Shaping a minibinder for a VOC family protein

A phenylalanine on one of the target's strands lies where both helices of a small binder meet the surface. The target is a VOC family protein from a Chloroflexota bacterium, possibly a single domain of it, and the binder is 63 residues long. All structures and binding effects here are computed, and only experiments could confirm them.

Target sequence: MKIHGVGQISISVTDVDRAVEFYRDTLGIDFLFQVPGTNPMAFFNCAGTRLYINQPENPEHATGSSVIYFTVDSAHEAAEELKSKGVQLESEPHIIHQTENFTLWMAFFKDPDGNLMSLMSEEGDLMG

Starting binder: SPEEREVLSALRRLLELAESGELEPFQVRMALQPILNYAEEKGVESEEVKALAQRIKEVIEAQ

That phenylalanine is the target's F33. At the start, it touches the binder's A10, R13, L14 and L17 in the first helix and A31 and I35 in the second. The binder's connecting loop lies by the target's F43 and R50. Each trial changes the current lead, at first the starting binder, and is compared with it.

Should Q27N, early in the binder's second helix, weaken binding? No, it is predicted to strengthen it. Glutamine hydrogen-bonds to the target's Q8 and R50 and rests against F43 and R50. Asparagine keeps the Q8 bond and the F43 contact but lets go of R50. Meanwhile the binder's L23 reaches R50 and its M30 reaches F43, so the shorter amide may let its neighbors settle closer. Q27N is carried forward.

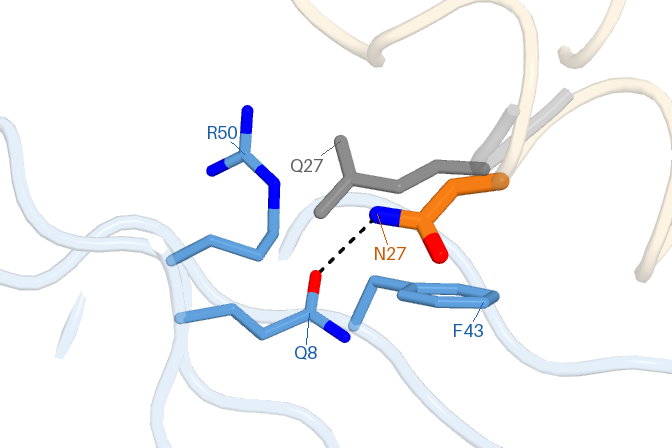
Q27N beside the target's Q8, F43 and R50, with the old side chain gray, the new one orange and target residues blue. These views use one predicted model apiece and draw its polar contacts as dashes; some don't hold up in repeat predictions, and the text doesn't count them.

What is the likely effect of E6Q in the first helix together with E22F in the loop? Likely a large loss in binding. In the current lead, E6 touches the target's P36, and the backbone of E22 hydrogen-bonds to the target's R50. The variant has no reliable placement on the target, so its contacts cannot be read. A bulky ring may suit the loop poorly, but either change could be responsible.

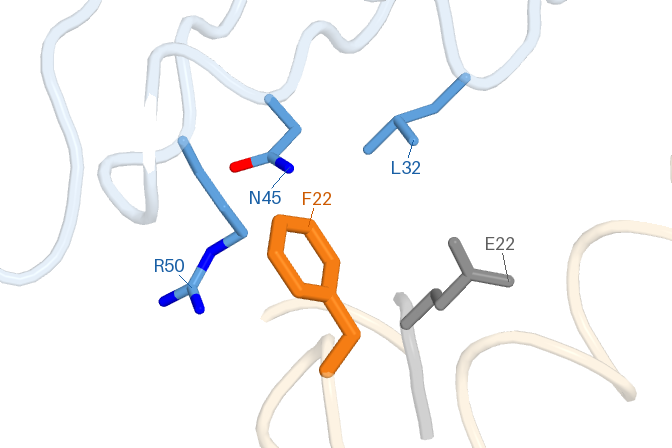
E22F near the target's L32, N45 and R50.

After A31G in the second helix, does the binder attach better? No, it is expected to attach far less well. Alanine's methyl group sits against the target's F33, whereas the glycine variant finds no dependable binding position. Glycine removes that nonpolar contact and tends to loosen helices, and both effects could contribute.

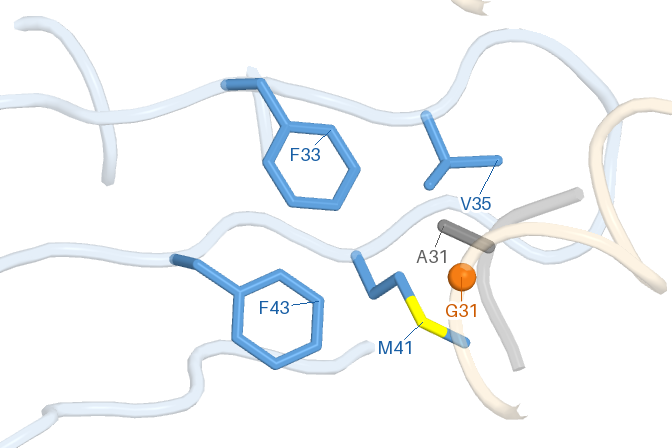
A31G with the target's F33, V35, M41 and F43.

How does a variant with L23W in the loop and N27Q in the second helix compare with the current lead? Far behind it in predicted binding. The lead's L23 lies against the target's F43 and R50, while N27 bonds to Q8 and touches F43. How the variant would sit is uncertain. Tryptophan may be too large here, but N27Q also undoes the earlier gain, so the loss cannot be assigned to one change.

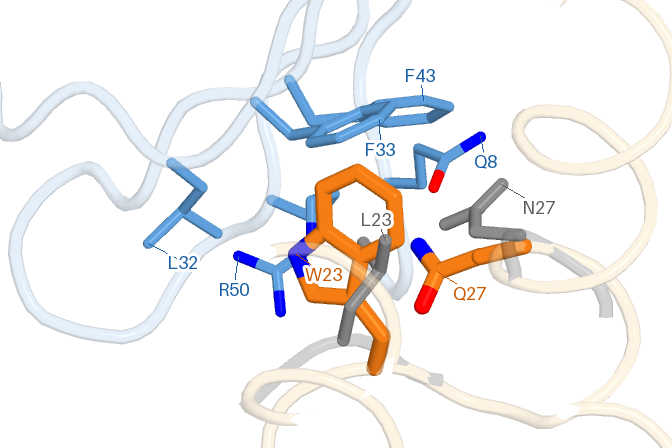
L23W and N27Q laid onto the earlier design's pose, with the target's Q8, L32, F33, F43 and R50.

Does A31I reduce the binder's affinity? Yes, the modelled affinity drops sharply. Alanine touches only the target's F33, and isoleucine reaches the target's V35 and F43 as well. Touching more is not the same as fitting better: a larger, branched side chain probably crowds this spot. Together with the glycine result, this suggests a space suited to a methyl group.

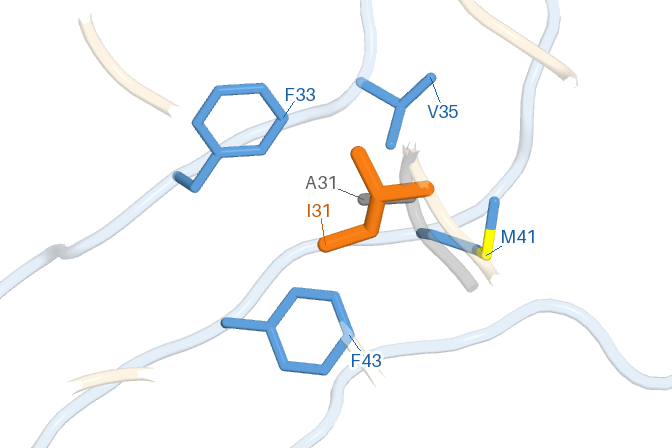
A31I among the target's F33, V35, M41 and F43.

Would R13I, in the first helix, make the binder hold less firmly? No, binding is predicted to stay about the same. Arginine hydrogen-bonds to the backbone of the target's L32 and leans on F33. Isoleucine keeps only the F33 contact. Either the bond adds little or the more hydrophobic side chain makes up for it. The current lead keeps R13.

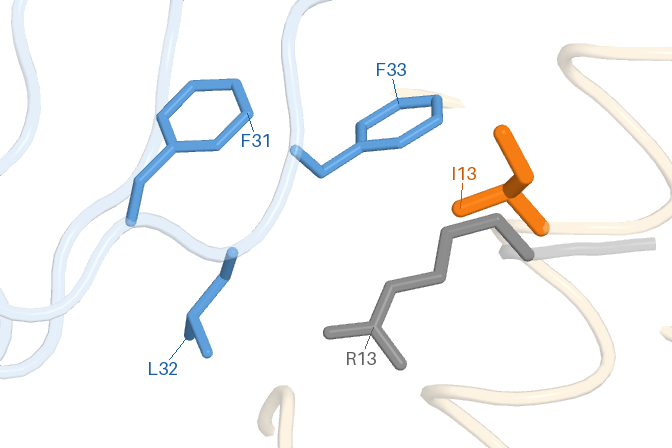
R13I beside the target's F31, L32 and F33.

What should we expect from L17F, further along the first helix? A large predicted loss in binding. Leucine nestles against the target's L32 and F33, but with phenylalanine no convincing arrangement of the complex emerges. Both residues are hydrophobic, so shape is the likelier problem, with a broad, rigid ring unable to fit where leucine does.

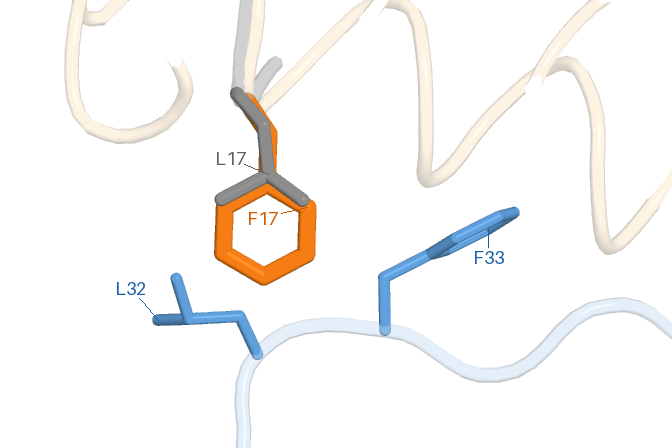
L17F next to the target's L32 and F33.

Does E24K in the loop help the binder attach? No, computed binding is much weaker. Glutamate forms a salt bridge with the target's R50, and the lysine variant cannot be placed with any certainty. Reversing the charge removes that attraction and probably sets up repulsion from the arginine.

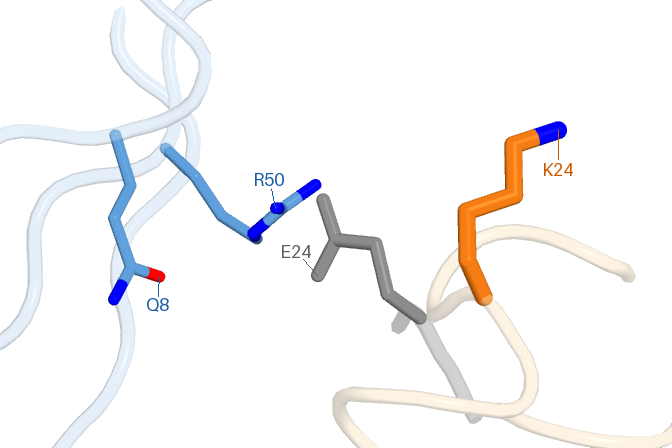
E24K near the target's Q8 and R50.

Where does the pairing of E24Q and N27Q stand against the current lead? Behind it in predicted binding. The salt bridge from E24 to the target's R50 dwindles to a faint touch from the neutral glutamine. Q27 keeps the Q8 bond and F43 contact and again bonds to and rests on R50, while the binder's M30 loses F43. Losing the charge pair plausibly hurts, but the first trial shows that Q27 carries a cost of its own.

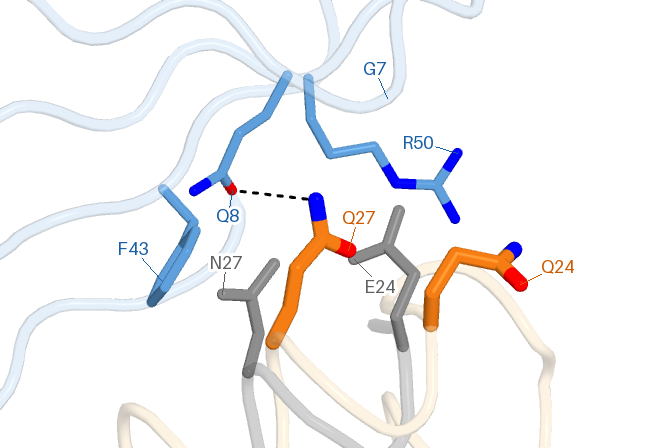
N27Q and E24Q with the target's G7, Q8, F43 and R50.

Do A31F and Y38V, both in the second helix, lower affinity? Yes, the prediction is a steep fall. In the lead, A31 meets the target's F33 and Y38 covers the target's P36 and G37. The variant yields no trustworthy bound structure. A ring at position 31 would fit the crowding inferred for isoleucine, though shrinking the tyrosine could matter too.

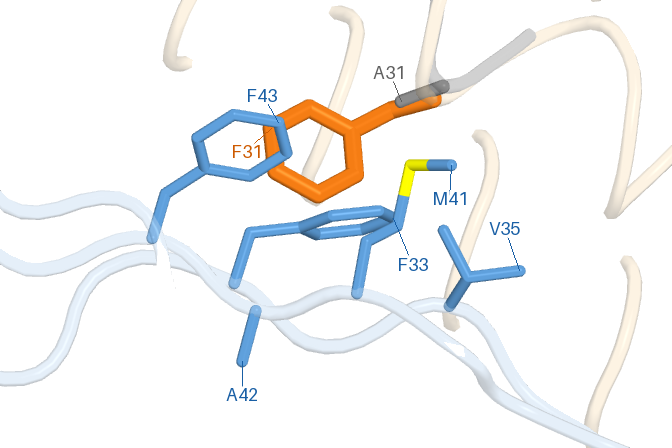
A31F laid onto the earlier design's pose, with the target's F33, V35, M41, A42 and F43.

Should E22A in the loop plus I35V in the second helix bind worse than the current lead? No, the pair is predicted to bind better. Alanine preserves the backbone bond to the target's R50, which needs no particular side chain, and removes a negative charge that lay near the target's D30 in the starting design. At binder position 35, valine still touches the target's F33 but trades P36 for the target's own V35. Less repulsion, a neater fit or both could explain the gain. Both changes are carried forward.

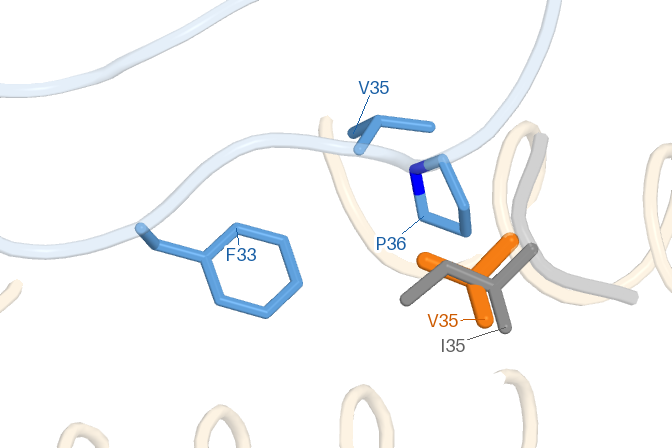
I35V against the target's F33, V35 and P36.

What is likely to follow from R13K in the first helix with L23F in the loop? A large drop in predicted binding. Lysine stays against the target's F33 but loses arginine's bond to the L32 backbone. Phenylalanine keeps leucine's contacts with the target's F43 and R50 and adds L32, and the binder's P34 gains the target's M41. Since R13I gives up the same bond without penalty, the ring at 23 is the stronger suspect, although this trial does not isolate it.

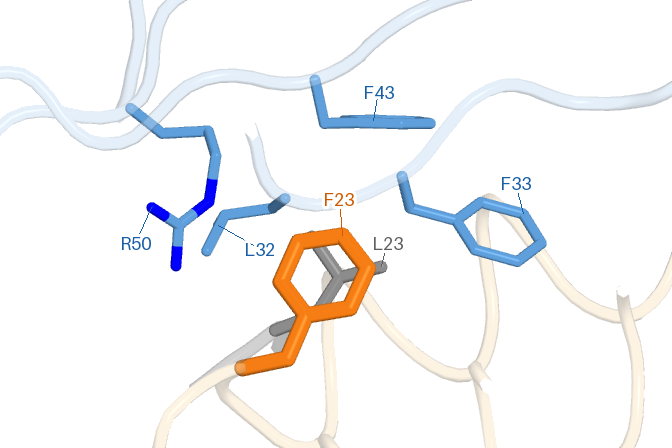
L23F among the target's L32, F33, F43 and R50.

With P34V in the second helix, does the binder attach more tightly? No, it is expected to attach much more weakly. Proline touches the target's V35, and valine touches both that residue and M41. These contacts do not explain the loss. Proline may give the helix a local shape that suits this surface.

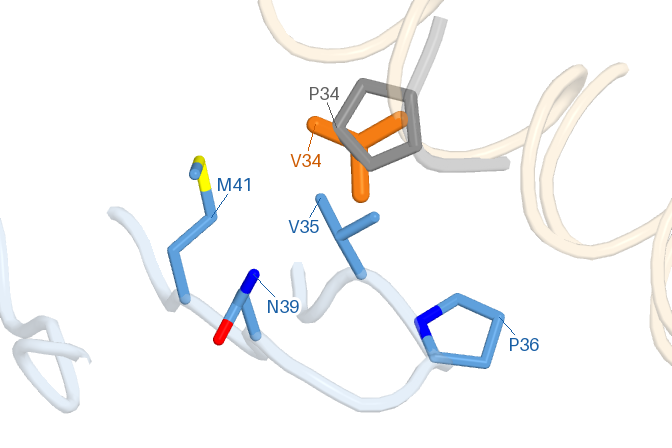
P34V near the target's V35, P36, N39 and M41.

How does A10L, in the first helix, measure up to the current lead? It comes out ahead in computed binding. Leucine meets the same target residues as alanine, F33 and P36, but offers them more nonpolar surface. The binder's P34 gains the target's N39 and M41, its E41 forms a hydrogen bond to the target's T38, and its E6 leaves P36. Leucine may fill spare room and slightly reseat the binder. A10L is carried forward.

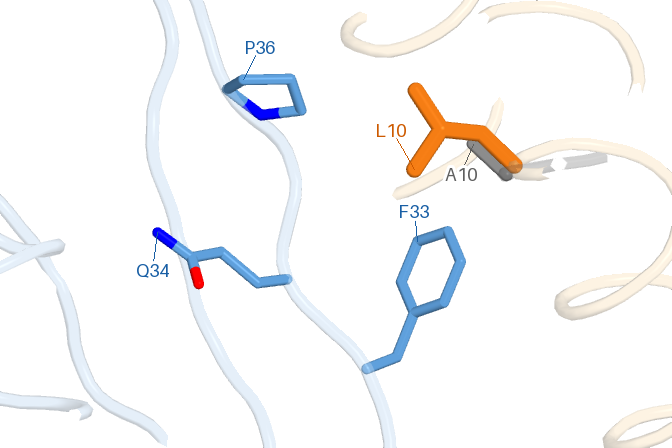
A10L beside the target's F33, Q34 and P36.

Does E41D, further along the second helix, cost affinity? No, predicted affinity is about unchanged. Glutamate rests against the target's T38 and hydrogen-bonds to it, while the shorter aspartate only grazes it. This bond at the edge of the site seems to contribute little. The current lead keeps E41.

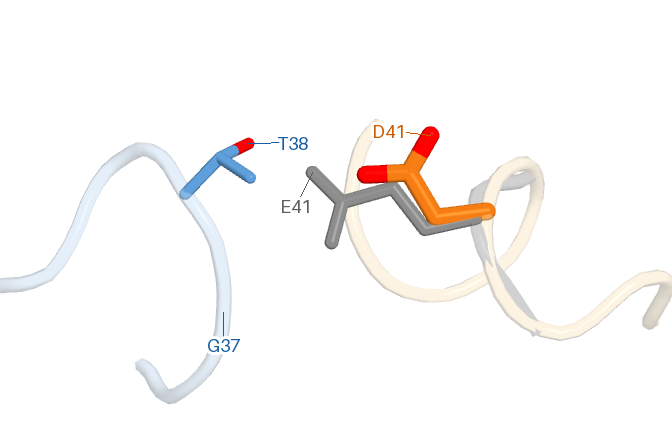
E41D near the target's G37 and T38.

Should L23Y in the loop weaken binding? Yes, it is predicted to bind far worse. Tyrosine gives up leucine's contacts with the target's F43 and R50, touching L32 and hydrogen-bonding to D30 instead. The binder's N27 gains a bond to R50, but the A22 backbone bond and the E24 salt bridge to R50 both disappear, as does the contact between the binder's F26 and the target's Q8. The ring appears to displace the loop, which fits the losses in the other variants with an aromatic residue here.

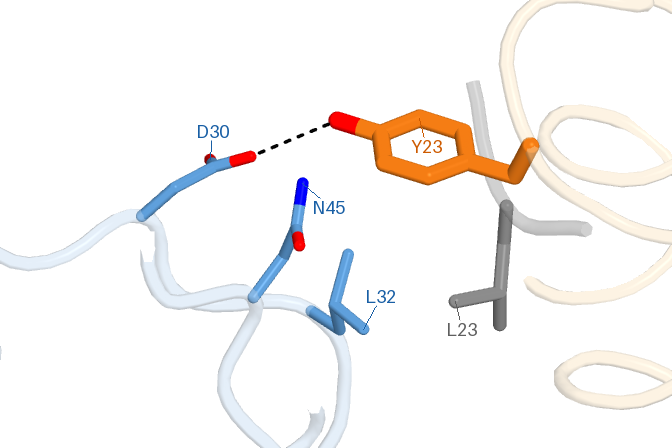
L23Y with the old binder laid onto the new pose, near the target's D30, L32 and N45.

What is the likely effect of F26A and N27Q, side by side in the second helix? Likely a large loss in binding. Phenylalanine lies against the target's Q8, whereas alanine makes no lasting contact. Q27 still touches F43, but it engages R50 and loses asparagine's bond to Q8. The binder's L23 slips off R50, and its P34 moves from the target's N39 toward V35. Letting go of Q8 at both positions is a plausible cause, though the two changes cannot be separated.

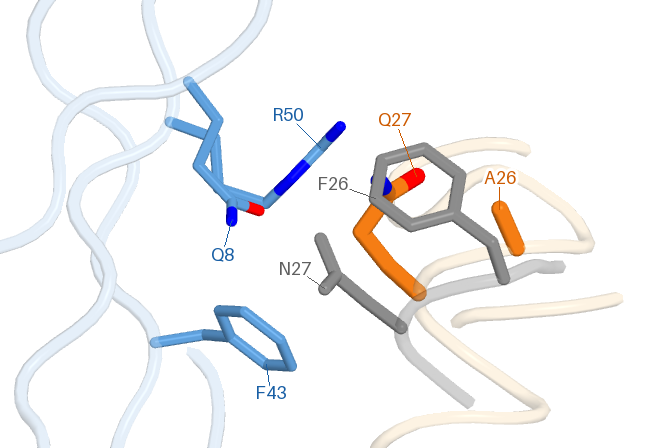
N27Q and F26A with the target's Q8, F43 and R50.

The best design overall carries A10L, E22A, Q27N and I35V. It is predicted to bind far better than the starting binder, and its interface is modelled with confidence.

Final binder: SPEEREVLSLLRRLLELAESGALEPFNVRMALQPVLNYAEEKGVESEEVKALAQRIKEVIEAQ

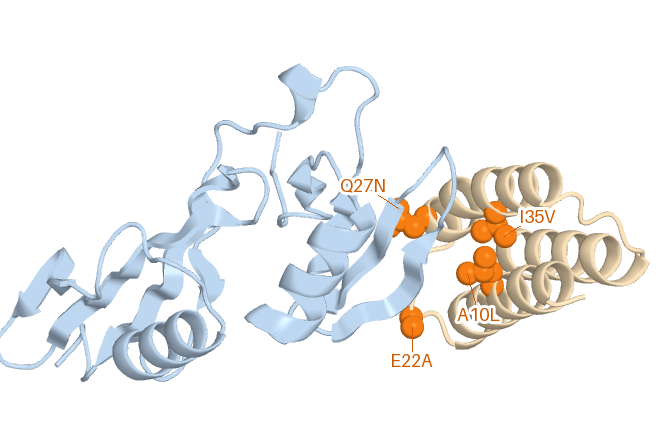
The whole final complex, with the target pale blue, the binder pale orange and the side chains that differ from the start shown as orange spheres.

Around the target's F33, the predictions favor nonpolar side chains of well-matched size: leucine at binder positions 10 and 17, alanine at 31, and valine at 35, whose gain is shared with alanine at 22. The binder's L14 and M30 add nonpolar contacts but are untested. Proline is preferred to valine at 34.

Near the target's R50, F43 and Q8, they favor a loop that offers a backbone hydrogen bond at 22, leucine at 23 and a negative charge at 24, followed by asparagine at 27. The aromatic residues at 26 and 38 are reasonable to keep, though neither is tested alone. Binder position 13 tolerates isoleucine, and 41 tolerates aspartate.

The predictions argue against aromatic rings at binder positions 17 and 23, glycine or bulky residues at 31, a positive charge at 24 and glutamine at 27. Across this site, they reward a close fit and a suitable charge more consistently than extra contacts.